# Designing an antibody against a Devosia RelE/ParE family toxin

The surface this antibody Fv covers is mostly helical, with exposed aromatic and aliphatic side chains set among charged ones. It belongs to a Devosia toxin of the RelE/ParE family, part of a type II toxin-antitoxin system.

Target (possibly one domain of the protein): MPLEINRSPKAERDAFSIWDYIAPHNPTAAEKMLRRIDKAIQMLAERPGNGRSYEEFGTGVRIFPVDNYMVFYRHSDTILTVIRILHAARDMTPDLFTD

Starting antibody: VH: DVQLQESGPSLVKPSQTLSLTCSVTGDSVTDRRLSWIRKFPGNRLEYMGYVNKDGATYYNPSLKSRISITRDTSKNQYYLDLNSVTTEDTATYYCANGSVYYWGQGTLVTVSA VL: DIVLTQSPATLSVTPGNSVSLSCRASQSVDSIVHWYQQKSHESPRLLIKFLDIRISGIPSRFSGSGSGTDFTLSINSVETEDFGMYFCQQRDGNLVTFGGGTKLEIK

Folding the sequences together gives this model.
């Protein structure tokens, strides 16, 4: 059974920023990128173990790459929580994953 | 928790300029595309246009030179001006984010003598 | 320009029955079609994005399908809170276009 998907406020803002970054150049590409990310999130709700463990950034944090972006998430027995969606070239520090 | 809220007059006379404000609240997001959409009586939706974070705009050709969408980033506010209105501009006006996935509450504007 | 034609314009249904709402595009689109619900005195609410991805909190009785020019919103076992307007939407470059809407009402 797929986990229920929750998206943190920061993850929601990340999705807005991704769209806003791509769309001035190509609005269709922006929608396609968000679609790929959301399809990956749906897959992770079915198979939450598919992402790599990344404990350095918090207990239970996992990552899954989608093109040039990384989906950061945790999961319980019932819920998949999307923490952040960040460009893979961004400098990663633990403060990006705090509330 | 980004929130969008439209404000402005509910009644505008023909030939005047309709001016509305969209206020963005709920976090510190300051640089994004914002869209305006209107819903006519009879439930038809019309995309009006957008302003980007860099100030560049797109306007629906159906509105031609009557429309202006601007912003004040220091206030997290966006503005719609529609010139030379007629009764056919009576509609509920919404602001929405750049992808159009999230909409404000809407404000009804009636154009009447 | 891409025109989205929704049919029927009005759909009367007894609660508990299932319905399908049609959205036809005048040209093939990349299956990037979104569905919105608007109840009386409310703003439009996104139900389904990217053809078939249900928004969090939307009941599983809502589903989307289709390809090319033909897209469908299905509502299994309609409930009284489902009555209202339904719009499909797509993007053609900078221009966002909406269907004319289907009003779902009690029979």
């Amino acid at each position: 059974m797929p986990l229920e998907i929750n998206r943190s406020p920061k993850a929601e803002r990340d999705a807005f920023s991704i769209w806003d970054y791509i769309a001035p150049h190509n609005p269709t590409a922006a929608e396609k990128m968000l679609r790929r990310i959301d399809k990956a999130i749906q897959m992770l709700a079915e198979r939450p173990g598919n992402g790599r463990s990344y404990e350095e950034f918090g207990t239970g944090v996992r990552i899954f790459p989608v093109d040039n972006y990384m989906v950061f998430y945790r999961h319980s027995d019932t819920i998949l929580t999307v923490i952040r969606i960040l460009h893979a070239a961004r400098d990663m520090t633990p403060d990006l994953f705090t509330d | 928790d980004v929130q969008l809220q439209e404000s402005g007059p509910s009644l505008v006379k023909p030939s005047q300029t309709l001016s509305l404000t969209c206020s963005v609240t709920g976090d510190s997001v300051t640089d994004r595309r914002l869209s305006w959409i209107r819903k006519f009586p009879g439930n038809r939706l019309e995309y009006m246009g957008y302003v980007n974070k860099d100030g560049a705009t797109y306007y629906n050709p159906s509105l031609k030179s009557r429309i202006s969408i601007t912003r004040d980033t220091s206030k997290n506010q966006y503005y719609l001006d529609l010139n030379s209105v007629t009764t056919e501009d009576t509609a509920t006006y919404y602001c929405a984010n750049g992808s159009v996935y999230y909409w404000g509450q809407g404000t009804l504007v009636t154009v009447s003598a | 320009d891409i025109v989205l034609t929704q049919s029927p314009a009005t759909l009367s249904v007894t609660p508990g029955n299932s319905v399908s709402l049609s959205c036809r595009a005048s040209q093939s689109v990349d299956s990037i079609v979104h569905w919105y619900q608007q109840k009386s005195h409310e703003s439009p609410r996104l139900l389904i994005k990217f053809l078939d991805i249900r928004i969090s909190g939307i009941p599983s009785r809502f589903s989307g399908s289709g390809s090319g020019t033909d897209f469908t919103l299905s509502i299994n076992s309609v409930e009284t809170e489902d009555f209202g307007m339904y719009f499909c939407q797509q993007r053609d470059g900078n221009l966002v276009t909406f269907g004319g809407g289907t009003k779902l009402e009690i029979k």

Every structure and outcome here is computed rather than measured. Each candidate adds one mutation to the reference, the best design so far. Numbering runs sequentially along each chain, and antibody residues are marked heavy-chain or light-chain.

## Around the target's Phe16, Pro24 and Arg35

Heavy-chain Asn52 rests against the target's Pro24, so what does N52L do? It is predicted to be strongly deleterious. The antibody can no longer be placed reliably, perhaps because asparagine's polar amide supports CDR-H2 in a way leucine cannot.

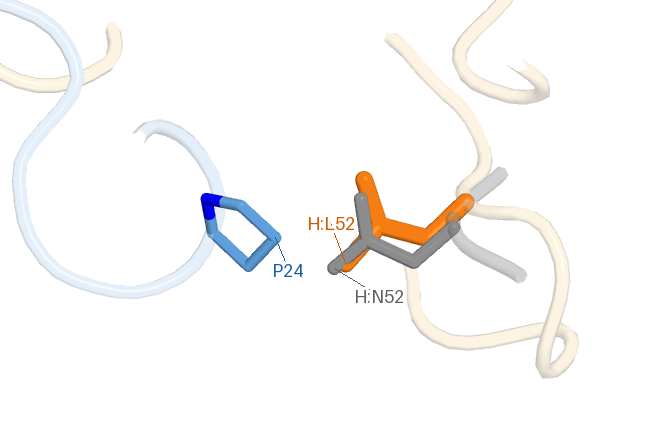
Heavy-chain N52L beside Pro24, with the old side chain gray, the new one orange and target residues blue. Dashes in these pictures mark polar contacts in a single prediction; the text follows the consensus of the predictions, so the two can differ.

What follows from N97D, at a heavy-chain asparagine that grazes the target's Phe16? The mutation is predicted to be harmful. The binding mode becomes uncertain, and a negative charge may be costly so near a hydrophobic patch.

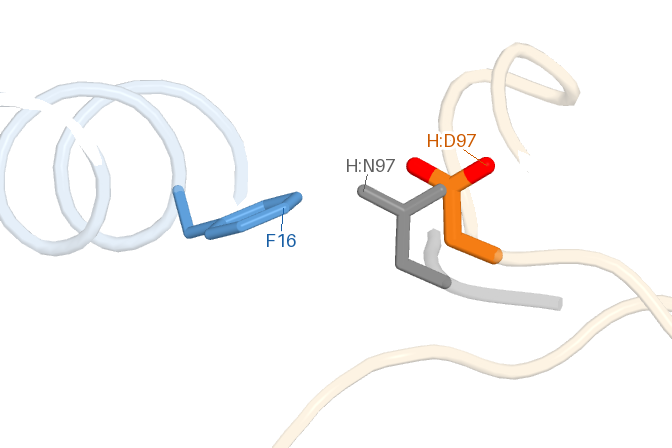
Heavy-chain N97D and the target's Phe16.

Light-chain Ser31 just brushes the target's Arg35. How does S31D fare? It is predicted to be beneficial and becomes the reference. Aspartate still only brushes Arg35, so any attraction is probably loose. Elsewhere, light-chain Ser56 gains a hydrogen bond to the target's Ile5 backbone, and light-chain Arg91 stops packing against the target's Glu31.

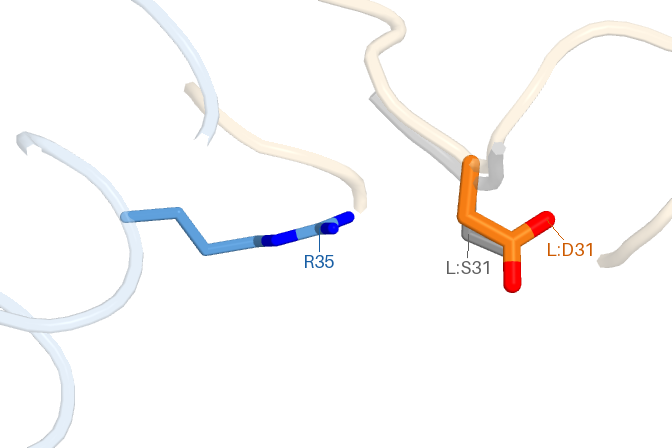
Light-chain S31D and the target's Arg35.

What about S99R, which replaces a heavy-chain serine lying against the target's Trp19? This candidate is predicted to be deleterious. Arginine adds contact with Phe16, but heavy-chain Arg32 and Arg33 lose hydrogen bonds to the target's Ser17 and Asp20. The long side chain seems to disturb CDR-H1's fit.

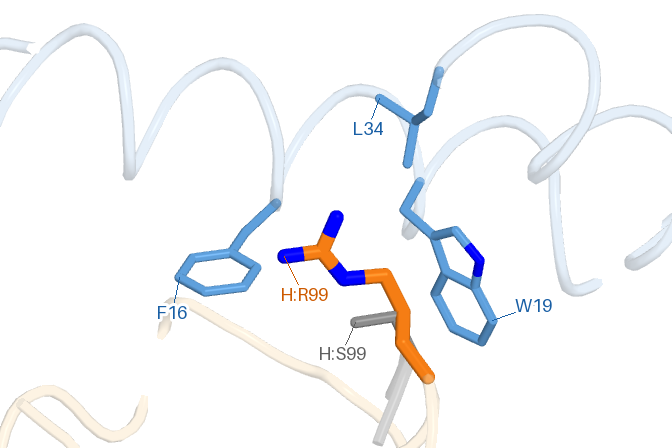
Heavy-chain S99R with the target's Phe16, Trp19 and Leu34.

Heavy-chain Gly98 lightly touches the target's Trp19 and Asp20. What is the effect of G98Y? The prediction is that it is very harmful. No dependable pose emerges, suggesting that CDR-H3 lacks room for a ring here or needs glycine's flexibility.

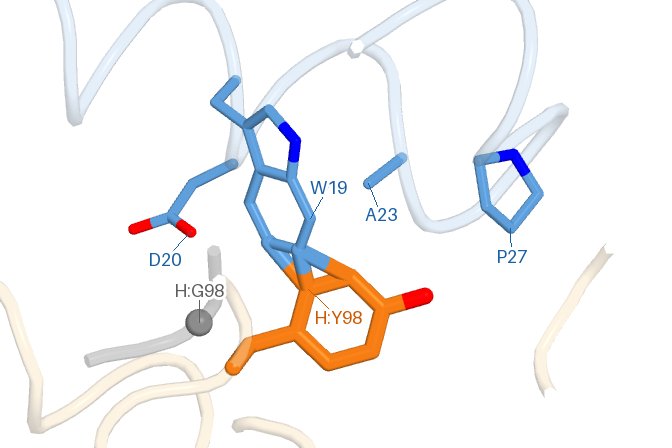
Heavy-chain G98Y with the target's Trp19, Asp20, Ala23 and Pro27.

## The target's Glu31 helix and Arg13 flank

Light-chain Phe50 lies across the target's Glu31, Leu34 and Arg35. What does the added hydroxyl of F50Y do? It is predicted to be strongly deleterious. Tyrosine keeps all those contacts, while light-chain Ser56 loses its bond to Ile5. The contacts hardly explain so large a penalty, though the site may be too snug for a bigger ring.

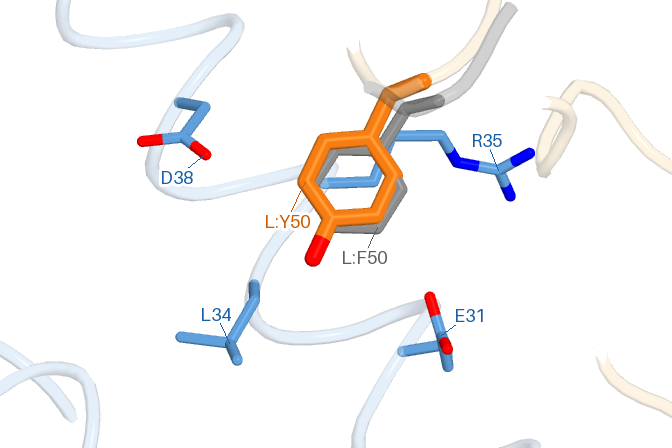
Light-chain F50Y with the target's Glu31, Leu34, Arg35 and Asp38.

How does I32V compare, given that light-chain Ile32 sits against the target's Glu31 and Lys32? It is predicted to be very harmful. The complex has no trustworthy arrangement, possibly because valine is too short to pack against the carbon stems of those charged residues.

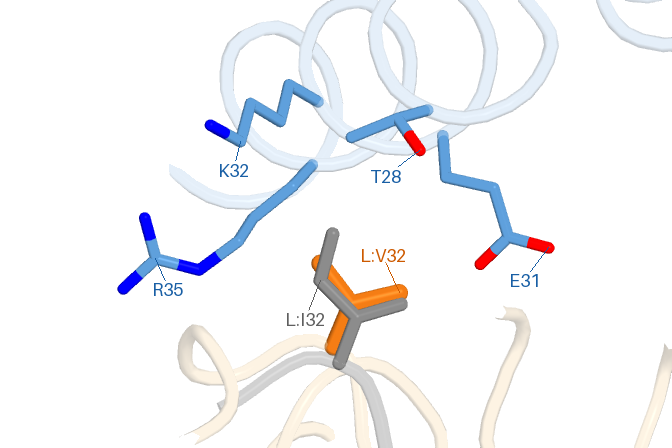
Light-chain I32V with the target's Thr28, Glu31, Lys32 and Arg35.

Heavy-chain Gly26 skims the target's Arg13. What happens with G26E? The mutation is predicted to be highly deleterious. Glutamate finds no steady partner. Neighboring heavy-chain Asp27 forms a salt bridge with Arg13, but the hydrogen bonds to the target's Ser17 and Ile5 disappear. The loop may rely on a backbone shape that favors glycine.

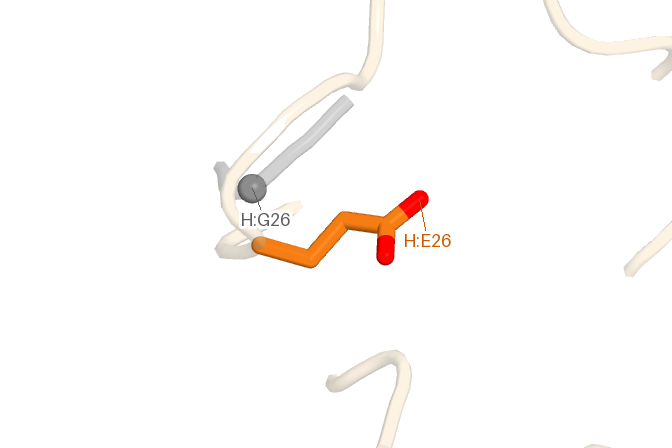
Heavy-chain G26E, with no target residue near enough to draw.

What does R32W make of a heavy-chain arginine that leans on the target's Phe16 and hydrogen-bonds to Ser17? It is predicted to be very harmful. Tryptophan keeps the packing but loses the bond, and new contacts from heavy-chain Asp27 and Arg33 do not compensate. The site appears to need arginine's polar tip as well as its stem.

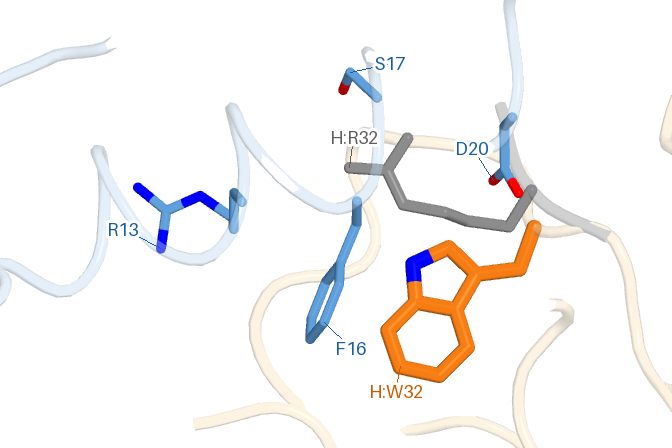
Heavy-chain R32W with the target's Arg13, Phe16, Ser17 and Asp20.

Light-chain Ile32 still adjoins the target's Glu31 and Lys32, so how does polar I32Q fare? A strongly deleterious effect is predicted. The antibody's placement becomes doubtful, which suggests that this position needs hydrophobic packing despite its charged surroundings.

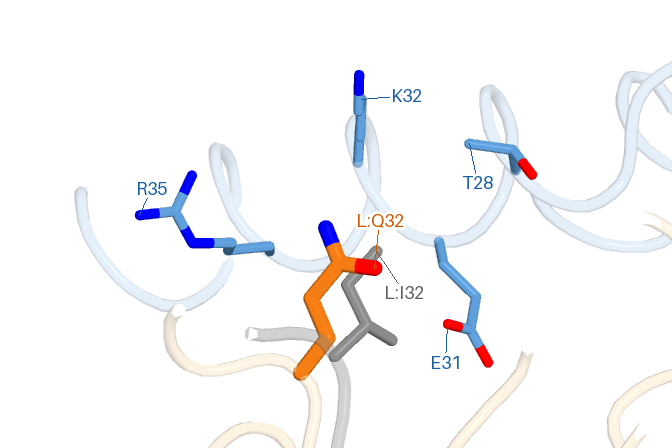
Light-chain I32Q with the target's Thr28, Glu31, Lys32 and Arg35.

And light-chain I32L, which offers Glu31 and Lys32 the same atoms branched differently? It is predicted to be helpful, and the reference now carries S31D and I32L. Leucine keeps both contacts and reaches the target's Arg35, although light-chain Asp30 loses its salt bridge with Lys32. Branching farther from the backbone probably fits the helix better.

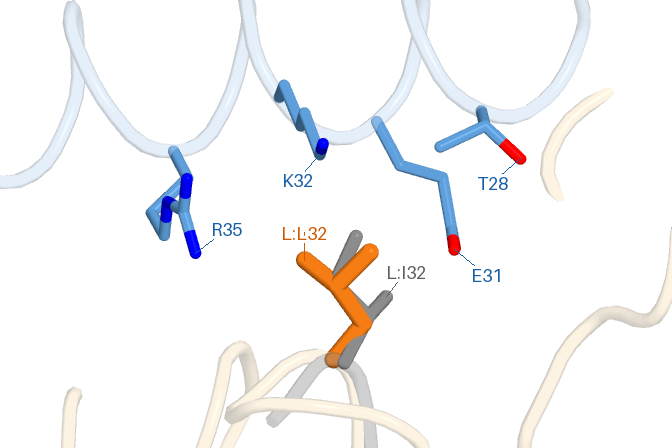
Light-chain I32L with the target's Thr28, Glu31, Lys32 and Arg35.

## From CDR-H3 out to the flanking loops

In this reference, heavy-chain Tyr101 hydrogen-bonds to the target's Glu31. What does Y101D change? It is predicted to be harmful. Aspartate makes no lasting contact and the antibody shifts, gaining light-chain contacts with the target's Lys32 and Pro27 but losing heavy-chain ones with Ser17, Trp19 and Asp20. A short acid probably cannot replace tyrosine's reach or its hydrogen-bond donor.

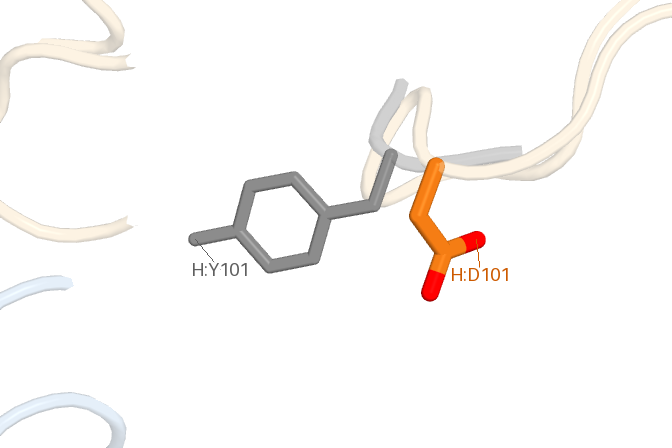
Heavy-chain Y101D, with the old binder laid onto the new pose and no target residue near enough to draw.

Heavy-chain Ser99 remains against the target's Trp19. How does S99R behave on the updated reference? Here it is predicted to be strongly deleterious. Arginine contacts Phe16, Trp19 and Leu34, yet the CDR-H1 bonds to Ser17 and Asp20 vanish again. Extra packing seems a poor trade for them.

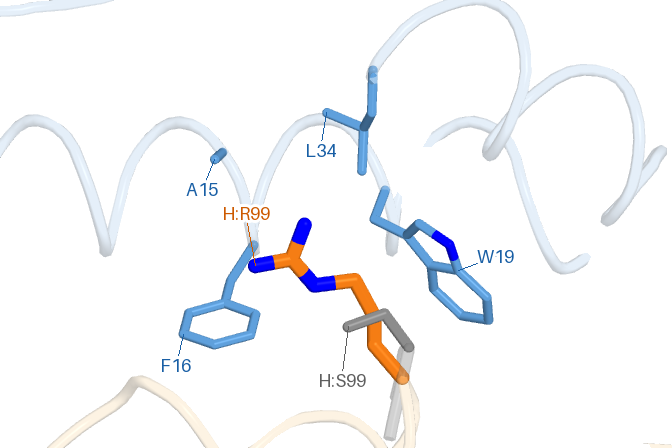
Heavy-chain S99R with the target's Ala15, Phe16, Trp19 and Leu34.

What does L32F do where light-chain Leu32 meets the target's Glu31, Lys32 and Arg35? This candidate is predicted to be very harmful. The ring retains Lys32 and Arg35 but lets go of Glu31. Taken with the valine and glutamine results, this points to a site suited to a medium-sized aliphatic side chain.

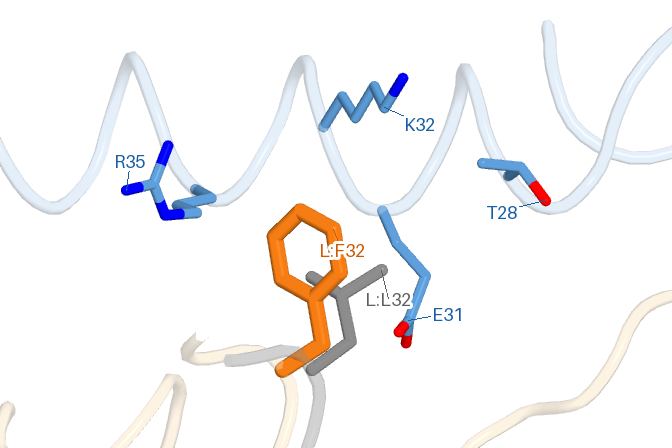
Light-chain L32F with the target's Thr28, Glu31, Lys32 and Arg35.

Heavy-chain Lys53 makes glancing contact with the target's Tyr21. What comes of K53Q? It is predicted to be beneficial and joins the two light-chain mutations in the reference. Glutamine hydrogen-bonds to the target's Asp20 backbone, so its neutral amide likely supplies an anchor that lysine did not.

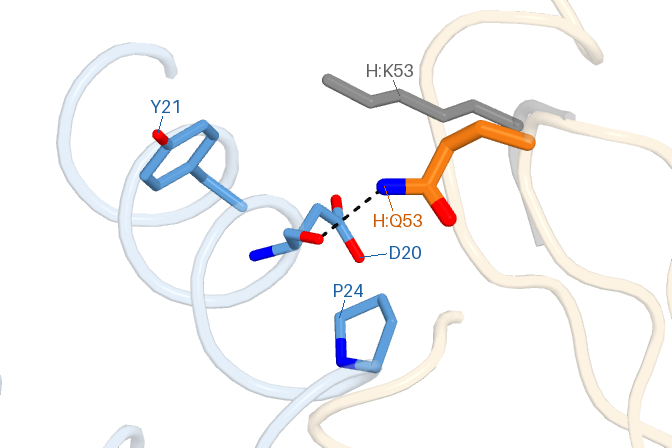
Heavy-chain K53Q with the target's Asp20, Tyr21 and Pro24.

How does F50W compare with light-chain Phe50, which covers the target's Glu31, Leu34 and Arg35? It is predicted to be highly deleterious. Tryptophan hydrogen-bonds to Glu31 and packs against Leu34, Arg35 and Asp38. However, heavy-chain Arg33 loses its bond to Asp20, and heavy-chain Tyr101 leaves the target's Phe16, which it touches in this reference. As with tyrosine, extra bulk may unsettle the wider fit.

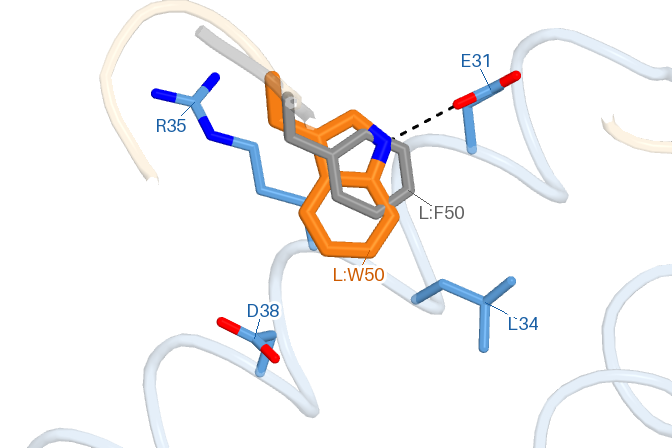
Light-chain F50W with the target's Glu31, Leu34, Arg35 and Asp38.

The backbone of heavy-chain Gly26 now hydrogen-bonds to the target's Arg13. What does G26Y do? The mutation is predicted to be very harmful. Tyrosine holds no consistent contact, and the same heavy-chain links to Asp20 and Phe16 are lost. Together with G26E, this suggests that glycine matters for the loop's shape.

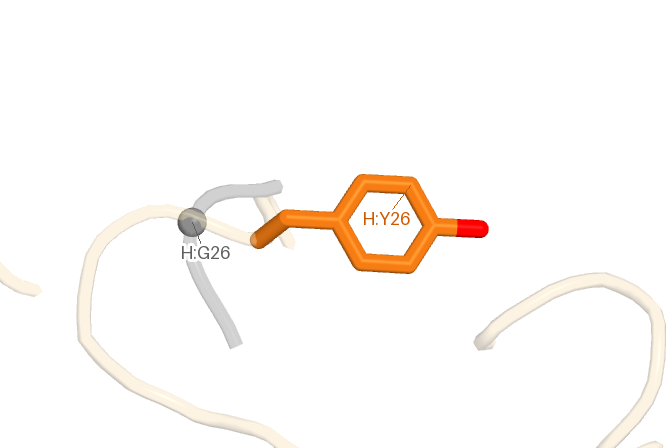
Heavy-chain G26Y, with no target residue near enough to draw.

## The interface as a whole

The best design combines light-chain S31D and I32L with heavy-chain K53Q. It is predicted to be far better than the start, and its interface is modelled with confidence.

Final antibody: VH: DVQLQESGPSLVKPSQTLSLTCSVTGDSVTDRRLSWIRKFPGNRLEYMGYVNQDGATYYNPSLKSRISITRDTSKNQYYLDLNSVTTEDTATYYCANGSVYYWGQGTLVTVSA VL: DIVLTQSPATLSVTPGNSVSLSCRASQSVDDLVHWYQQKSHESPRLLIKFLDIRISGIPSRFSGSGSGTDFTLSINSVETEDFGMYFCQQRDGNLVTFGGGTKLEIK

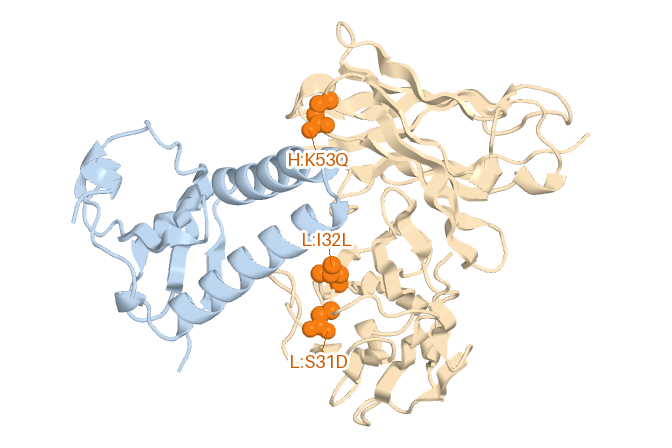
The final complex, with the target pale blue, the binder pale orange and side chains that differ from the start as orange spheres.

Around the target's Phe16 and Trp19, the predictions favor packing framed by polar contacts. Heavy-chain Arg32, Tyr101 and Tyr102 meet Phe16, while heavy-chain Arg33 and Ser99 and light-chain Arg91 meet Trp19. Heavy-chain Arg32 also bonds to Ser17 and Asp20, and glutamine at heavy-chain 53 reaches the Asp20 backbone. The preferred designs keep glycine at heavy-chain 26 and 98, asparagine at 52 and 97, and a small residue at 99.

Along the target's Glu31 to Lys39, they favor closely fitted hydrophobic groups: leucine at light-chain 32 and phenylalanine at 50. Aspartate is preferred at light-chain 31, near Arg35. Salt bridges from light-chain Asp30, Lys49 and Asp52 to the target's Lys32, Asp38 and Lys39 complete this side, though these light-chain positions go untested.

The predictions disfavor larger rings at light-chain 50, short, polar or aromatic replacements at light-chain 32, acids at heavy-chain 97 and 101, and added bulk that gains local contact at the expense of CDR-H1's hydrogen bonds.